# Single-residue changes in a nanobody designed against a cache domain

The target was a cache domain-containing protein from Desulfosarcina.

Target sequence: MKSKGIDTAIKEISSQNNRFVWNDGVSYVFLMNMDCRMLAHPIHPEMTKSNGLLETKDVNGKPMFVDFINAAKKGKGWVKYDWTVPGKDVSKPKHTFIYRVPDTNYFVGAGFYVMAPGEFY

Starting nanobody, numbered sequentially along the chain: QVQLQESGGGLVQAGGSLRLSCAASGRTSSIAAMGWFRKAPGKEREFVAAIDKLIDRIYYADSVKGRFAFSRDNAKNTVYLQMNSLKPEDTAVYYCVATNQPIARDYINKVKYYWGQGTQVTVSS

Predicted complex (target, then binder):
Amino acid sequence: MKSKGIDTAIKEISSQNNRFVWNDGVSYVFLMNMDCRMLAHPIHPEMTKSNGLLETKDVNGKPMFVDFINAAKKGKGWVKYDWTVPGKDVSKPKHTFIYRVPDTNYFVGAGFYVMAPGEFY
Amino acid sequence: QVQLQESGGGLVQAGGSLRLSCAASGRTSSIAAMGWFRKAPGKEREFVAAIDKLIDRIYYADSVKGRFAFSRDNAKNTVYLQMNSLKPEDTAVYYCVATNQPIARDYINKVKYYWGQGTQVTVSS
């Protein structure tokens, strides 16, 4: 993305518009750069203020943001980790697809939660 | 490495108020959540209140909800616990905690915390 295009993408993703948020707010797109900075998050915008995401670990000790960077270095990939389900105050297994924006230092992620039989979010 | 320094404990009459502070130092950029636990004599450590800083979500134990208020000053890497309407059963050592793990209500007791030294709160009848 050119710099004007990235500013537009940040605005669109941050707006909580249903274009980038679906499944009653449980599914969403987020935008990061290769320095492991959150640039836009429609559900948890406070993450754009964090300087320590490379050191963040899920409840099982998995460094999911390091794994995002590694997937983005390969161009794309899936990352598995536990994350808090929006609106539910519980942490559940999540699969997130990482896609590096071609010819840029940015990537997007979008994920879904893995449900056990009979389990609802 | 994260170091935590609590202050603000003391002796107070039932119905009174105290404000606890906890300043974090060291690798504070790694902190994803901060909060408070307490330990009363003869009881297990119990959760009091915490914030998940990544999702901007504050959690309270049911026993303190409505009486205690959690706040933070990110510029000072400091969190506060305003304790109002104190009861003798609030008597405990209060520990500041921090973690690099996001928390959720079902995992508050399961993540690995850095612990402060604790500050004594005593509520007399």

All structures were computer models, and all effects on binding were predicted from them rather than measured.

1. The first mutant changed serine 30 to asparagine in the nanobody's CDR1 loop. The predicted effect was strongly negative. Ser30 had rested against the target's Glu55, whereas the mutant could not be placed reliably on the target. The larger amide may have been hard to accommodate, although there were no dependable new contacts to confirm this. The starting design remained the current lead.

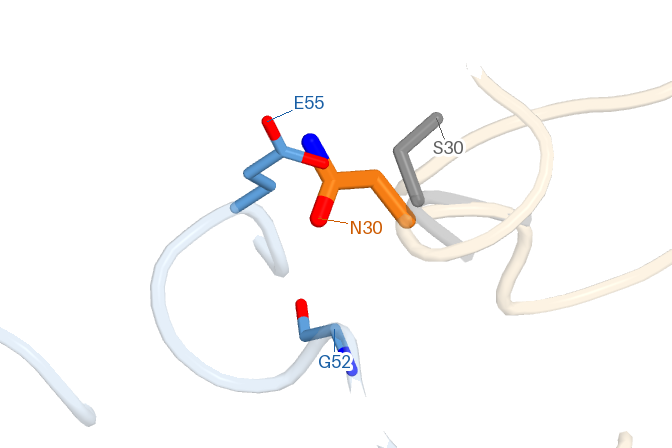
Serine 30 to asparagine, overlaid on the earlier pose near target Gly52 and Glu55, with the old side chain gray, the new one orange and target residues blue. In every panel, a dashed line is a polar contact in that particular model; the text goes by what most predictions agree on, which may be fewer bonds.

2. Changing arginine 105 to asparagine in CDR3 had a strongly negative predicted effect. The backbone of Arg105 had formed a hydrogen bond with that of the target's Asp89, but the mutant had no convincing bound arrangement. Asparagine can make the same backbone bond, so the loss may instead have reflected the removal of a long, positive side chain beside an acidic residue. Arginine was retained.

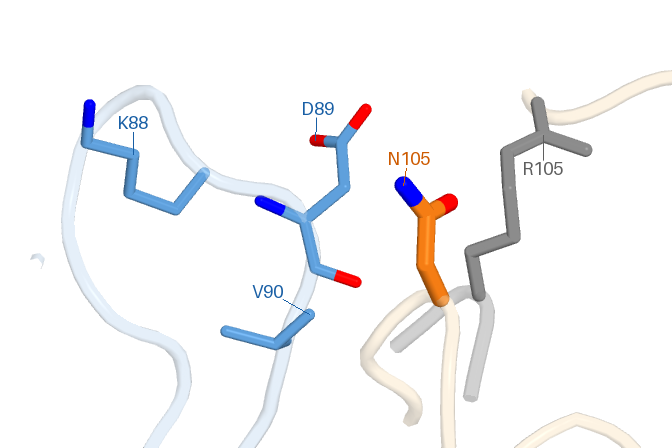
Arginine 105 to asparagine, overlaid on the earlier pose near target Lys88, Asp89 and Val90.

3. The change of proline 102 to asparagine in CDR3 gave a positive predicted effect. Pro102 had lain against the target's Thr56 and Trp83. Asn102 kept the tryptophan contact and made a backbone-to-backbone hydrogen bond with target Lys57. Proline lacks a backbone NH and restricts the chain's shape, so replacing it plausibly let the loop pair better with the target. Elsewhere, binder Leu54 gained contact with target Thr56 and binder Ile55 with target Trp83, while binder Val111 eased away from target Val59. This mutant became the current lead.

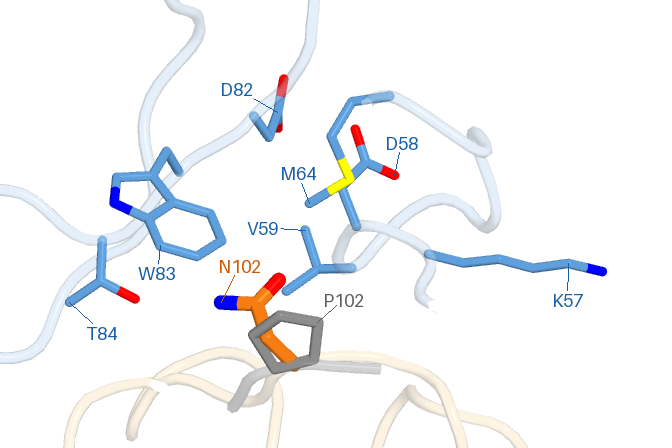
Proline 102 to asparagine, with target residues including Lys57, Val59 and Trp83.

4. For aspartate 106 to threonine, also in CDR3, the predicted effect was negative. Asp106 had sat against the target's Val90, but Thr106 only grazed that residue and its neighbor Asp89. Binder Leu54 also lost its contact with target Thr56. Threonine branches close to the backbone and may have fitted this target loop less well than aspartate did. The change was dropped.

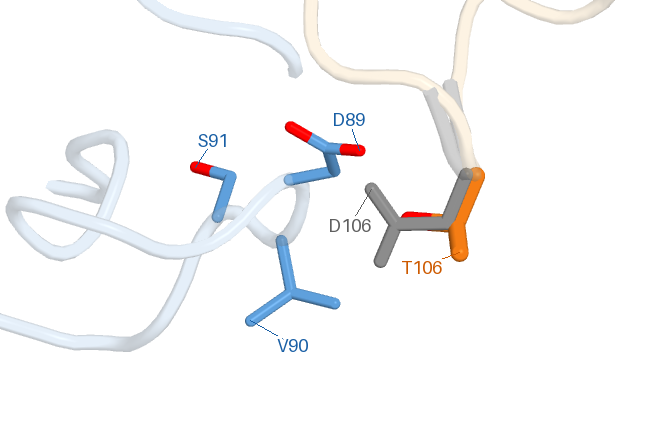
Aspartate 106 to threonine, beside target Asp89, Val90 and Ser91.

5. The next mutant changed serine 30 to histidine, and its predicted effect was negative. His30 preserved serine's contact with the target's Glu55 and added a hydrogen bond to it, but binder Asp106 lost contact with target Val90. One reading is that making room for the ring disturbed the fit elsewhere, at a cost the new bond did not repay. The current lead kept its serine.

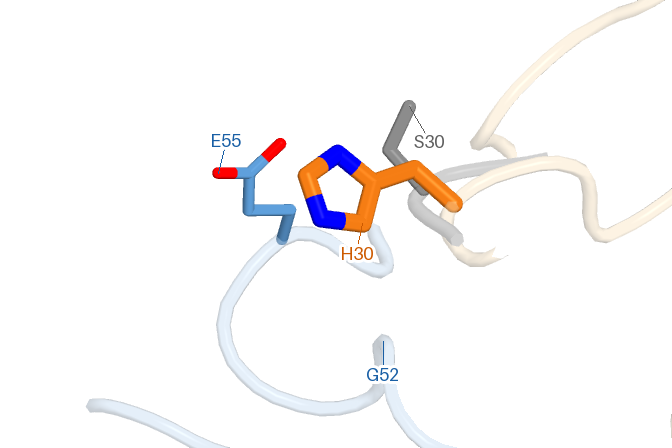
Serine 30 to histidine, beside target Gly52 and Glu55.

6. In CDR3, glutamine 101 to serine produced a large negative predicted effect. Gln101 had lain along the target's Lys57 and hydrogen-bonded to the backbone of target Asp58 and Val59. With serine, no trustworthy complex emerged. Serine is also polar, but it was probably too short to reach the backbone groups available to glutamine. The mutant was set aside.

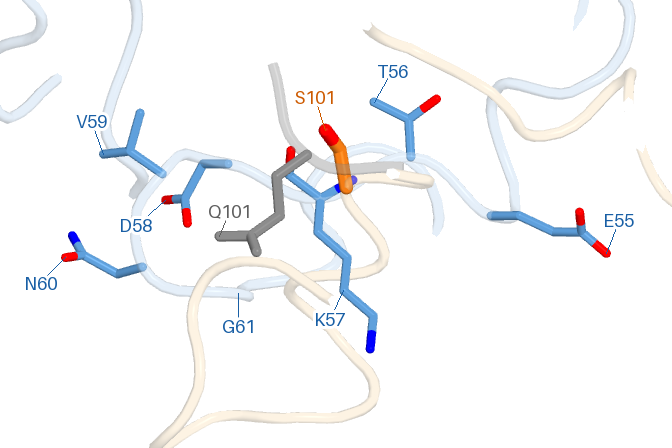
Glutamine 101 to serine, overlaid on the earlier pose along the target segment from Glu55 to Gly61.

7. Serine 30 to proline had a negative predicted effect. Pro30 touched the target's Gly52 as well as Glu55, serine's original partner, while binder Leu54 lost contact with target Met47. The rigid ring may have altered how CDR1 sat against the target, offsetting the added local contact. The current lead was unchanged.

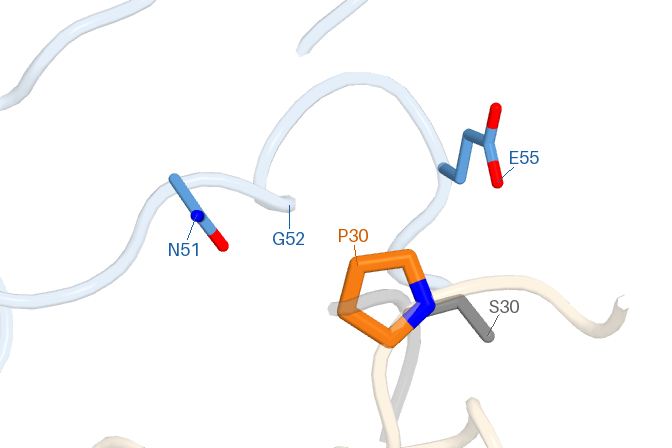
Serine 30 to proline, near target Asn51, Gly52 and Glu55.

8. When the change was alanine 104 to tyrosine in CDR3, the predicted effect was strongly negative. Ala104 had nestled against the target's Val90 and Ser91, and the mutant's position on the target was uncertain. A space suited to a methyl group probably could not hold a phenol ring. Alanine stayed.

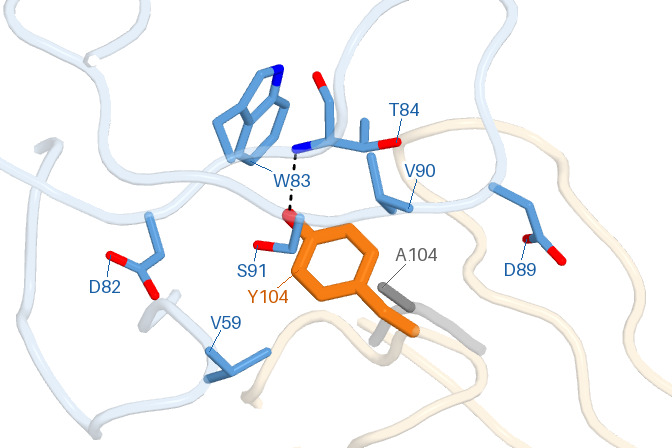
Alanine 104 to tyrosine, with target residues including Trp83, Val90 and Ser91.

9. Changing aspartate 106 to asparagine had a positive predicted effect. Asn106 kept the contact with the target's Val90 and hydrogen-bonded to the backbone of target Ser91, as aspartate had done in the starting design but no longer did in the current lead. Binder Leu54 lost contact with target Met47. Asparagine has nearly the shape of aspartate, but it can donate hydrogen bonds and carries no negative charge to oppose the target's nearby Asp89. Either property could have helped. This mutant, carrying both Asn102 and Asn106, became the current lead.

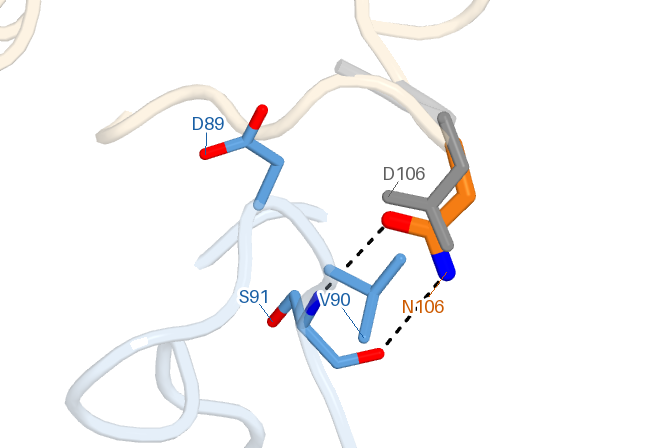
Aspartate 106 to asparagine, beside target Asp89, Val90 and Ser91.

10. With asparagine 100 to leucine in CDR3, the predicted effect was strongly negative. Asn100 had hydrogen-bonded to the backbone of the target's Glu55 and paired its own backbone with that of target Lys57. The mutant yielded no well-defined binding position. Leucine is similar in size, which suggested that the polar amide mattered against this stretch of target backbone. The change was not kept.

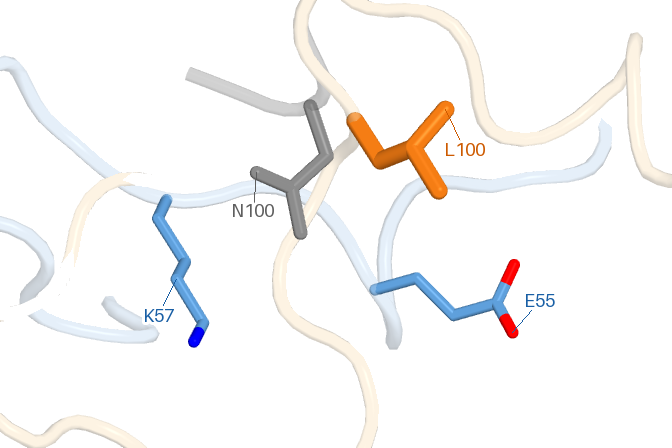
Asparagine 100 to leucine, overlaid on the earlier pose near target Glu55 and Lys57.

11. Tyrosine 107 to phenylalanine in CDR3 was about neutral in its predicted effect. Both rings lay against the target's Val59 and Ser91, so the hydroxyl appeared dispensable. Elsewhere, binder Arg57 traded its salt bridge with target Asp89 for a hydrogen bond to the backbone of target Lys88. Binder Asn102 also lost a hydrogen bond to the backbone of target Val59 that it made in the current lead. Tyrosine was retained.

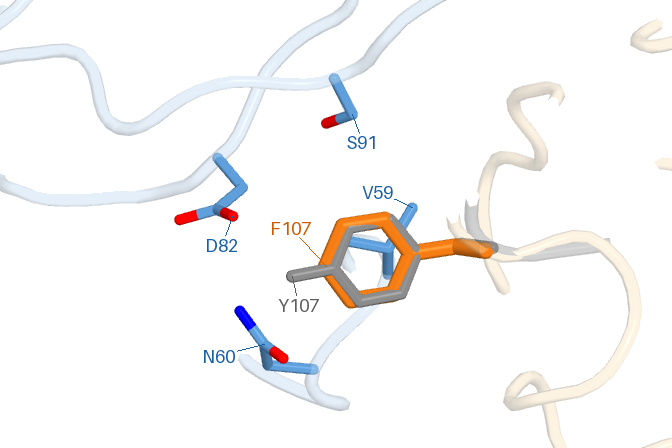
Tyrosine 107 to phenylalanine, near target Val59, Asn60, Asp82 and Ser91.

12. In CDR2, changing arginine 57 to proline gave a large negative predicted effect. Arg57 had formed a salt bridge with the target's Asp89, whereas Pro57 made no consistent contact. Binder Asp56 lost contact with target Glu46 and binder Asn102 lost its bond to target Val59, although binder Leu54 regained target Met47. The previous mutant had given up the same salt bridge at no clear cost, so distortion of CDR2 by proline, or the loss of arginine's alternative contacts, probably contributed. The mutant was discarded.

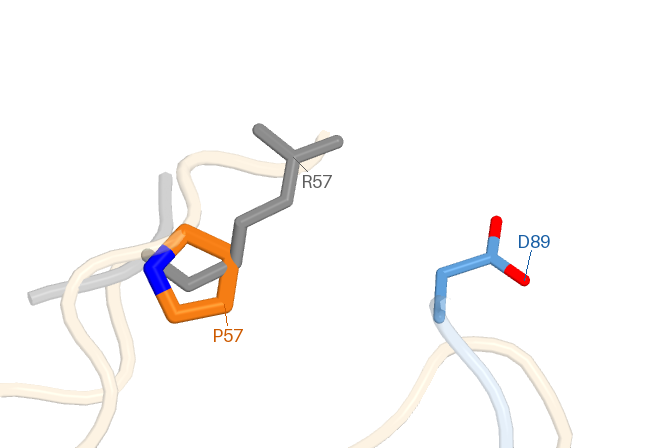
Arginine 57 to proline, with target Asp89.

13. Valine 111 to leucine in CDR3 had little predicted effect either way. Val111 had only brushed the target's Val59, and the longer leucine made fuller contact. Binder Leu54 also regained target Met47, but binder Arg57 lost its salt bridge to target Asp89, and binder Asn102 its bond to target Val59. The nonpolar gains may have balanced the polar losses. The current lead kept valine.

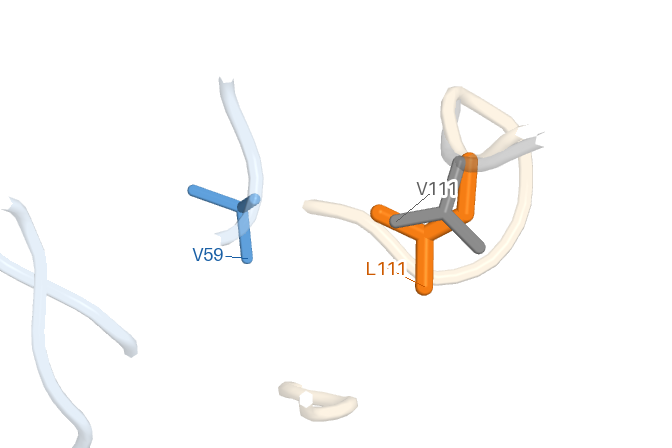
Valine 111 to leucine, with target Val59.

14. For serine 29 to glutamine in CDR1, the predicted effect was essentially neutral. Both side chains merely skimmed the target's Asn51, Gly52 and Glu55. The position seemed to lie at the rim of the interface, where a longer polar group found room but no firm partner. The change was not carried forward.

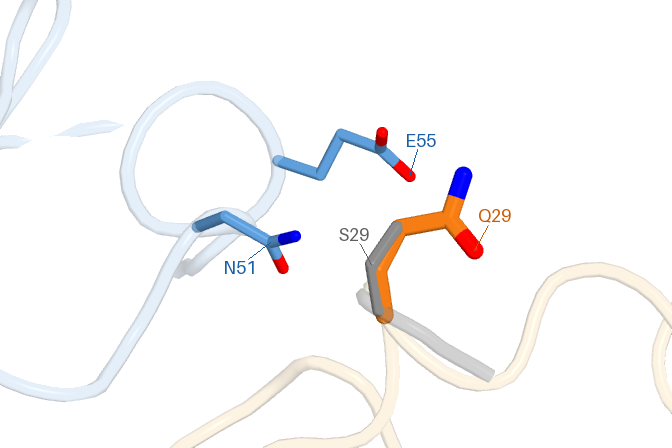
Serine 29 to glutamine, near target Asn51 and Glu55.

15. The change of lysine 53 to leucine in CDR2 had no appreciable predicted effect. Lys53 had made only glancing contact with the target's Glu46, and Leu53 had no lasting partner, so the opposite charges had apparently contributed little. Binder Arg57 again switched from target Asp89 to the backbone of target Lys88, and binder Asn102 lost its bond to target Val59. The current lead stood.

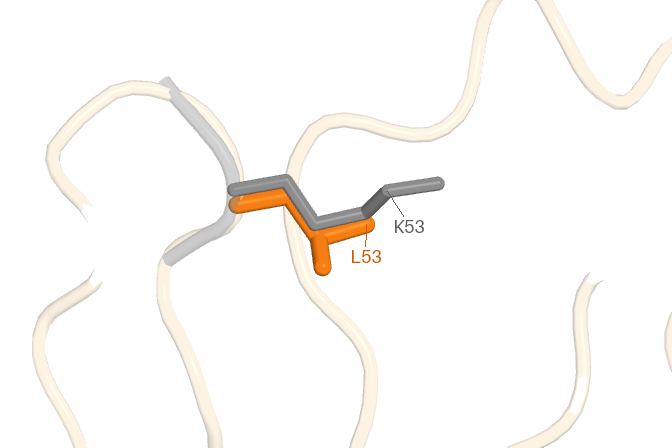
Lysine 53 to leucine, with no target residue near enough to be drawn.

16. Changing serine 30 to alanine gave a roughly neutral predicted effect. Ala30 rested against the target's Glu55 just as serine had. Since asparagine, histidine and proline had all fared worse, small size appeared to matter more here than the hydroxyl. Serine remained in the current lead.

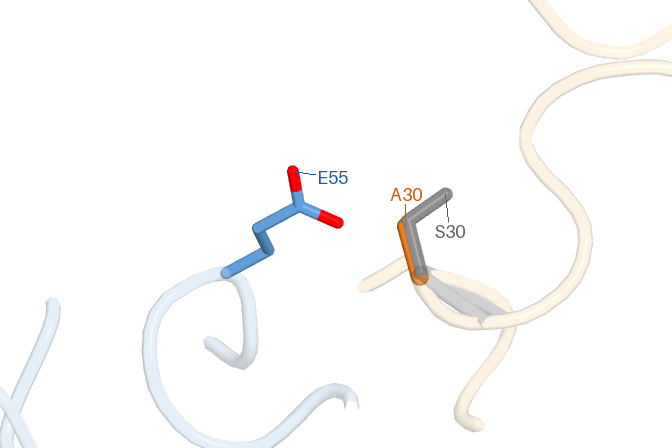
Serine 30 to alanine, with target Glu55.

17. Asparagine 106 to leucine had a strongly negative predicted effect. Asn106 had touched the target's Val90 and bonded to the backbone of target Ser91, but Leu106 held no stable contact. The losses spread along CDR3: binder Gln101 no longer lay against target Lys57, binder Asn102 lost its bond to target Val59, and binder Ala104 parted from target Val90. Binder Leu54 regained target Met47 without making up the difference. Together with the threonine and aspartate results, this suggested a need for both asparagine's shape and its neutral, polar amide. The change was rejected.

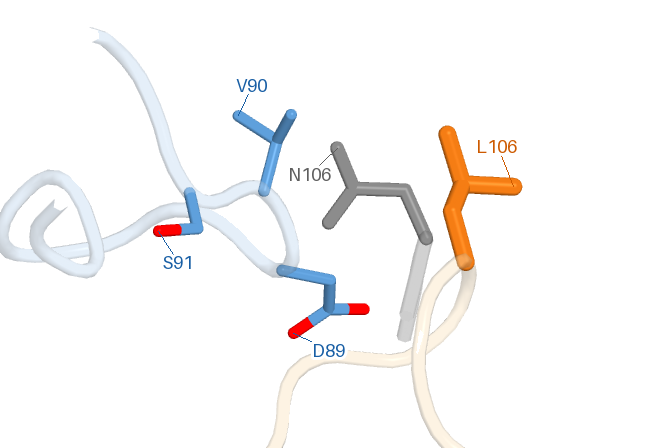
Asparagine 106 to leucine, beside target Asp89, Val90 and Ser91.

The best design overall was mutant 9, which combined proline 102 to asparagine with aspartate 106 to asparagine. Relative to the starting nanobody, the predicted effect was strongly positive, and the interface was modelled with moderate confidence.

Final sequence: QVQLQESGGGLVQAGGSLRLSCAASGRTSSIAAMGWFRKAPGKEREFVAAIDKLIDRIYYADSVKGRFAFSRDNAKNTVYLQMNSLKPEDTAVYYCVATNQNIARNYINKVKYYWGQGTQVTVSS

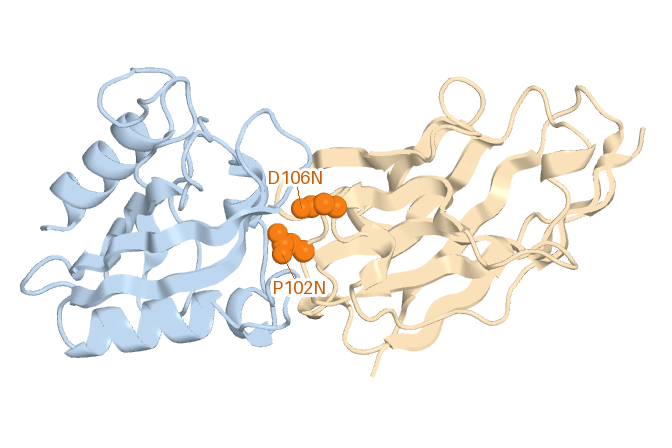
The whole final complex, with the target pale blue, the binder pale orange and the changed side chains, Asn102 and Asn106, as orange spheres.

The predictions favored a binder whose CDR3 hydrogen-bonded to two stretches of target backbone. Along the target's Glu55 to Val59, they favored amide side chains at binder positions 100, 101 and 102, with Asn102 also touching target Trp83. Along the target's Asp89 to Ser91, they favored a small residue at binder position 104, arginine at 105 and asparagine at 106. In the final model, binder Arg105 met target Asp89 through a salt bridge as well as its backbone bond. Either tyrosine or phenylalanine served at binder position 107, against target Val59 and Ser91.

Outside CDR3, the predictions favored serine or alanine at binder position 30 and arginine over proline at 57. The binder's Arg27 paired with target Glu55, its Leu54 and Ile55 supplied nonpolar contacts around target Leu53 and Trp83, and its Tyr59 lay against target Asp89, although none of these was varied. Binder positions 29, 53 and 111 tolerated the changes tried without benefit. The changes to avoid, on these predictions, were leucine in place of the amides at 100 or 106, threonine at 106, shorter side chains at 101 or 105, added bulk at 30 or 104, and proline at 30, 57 or 102.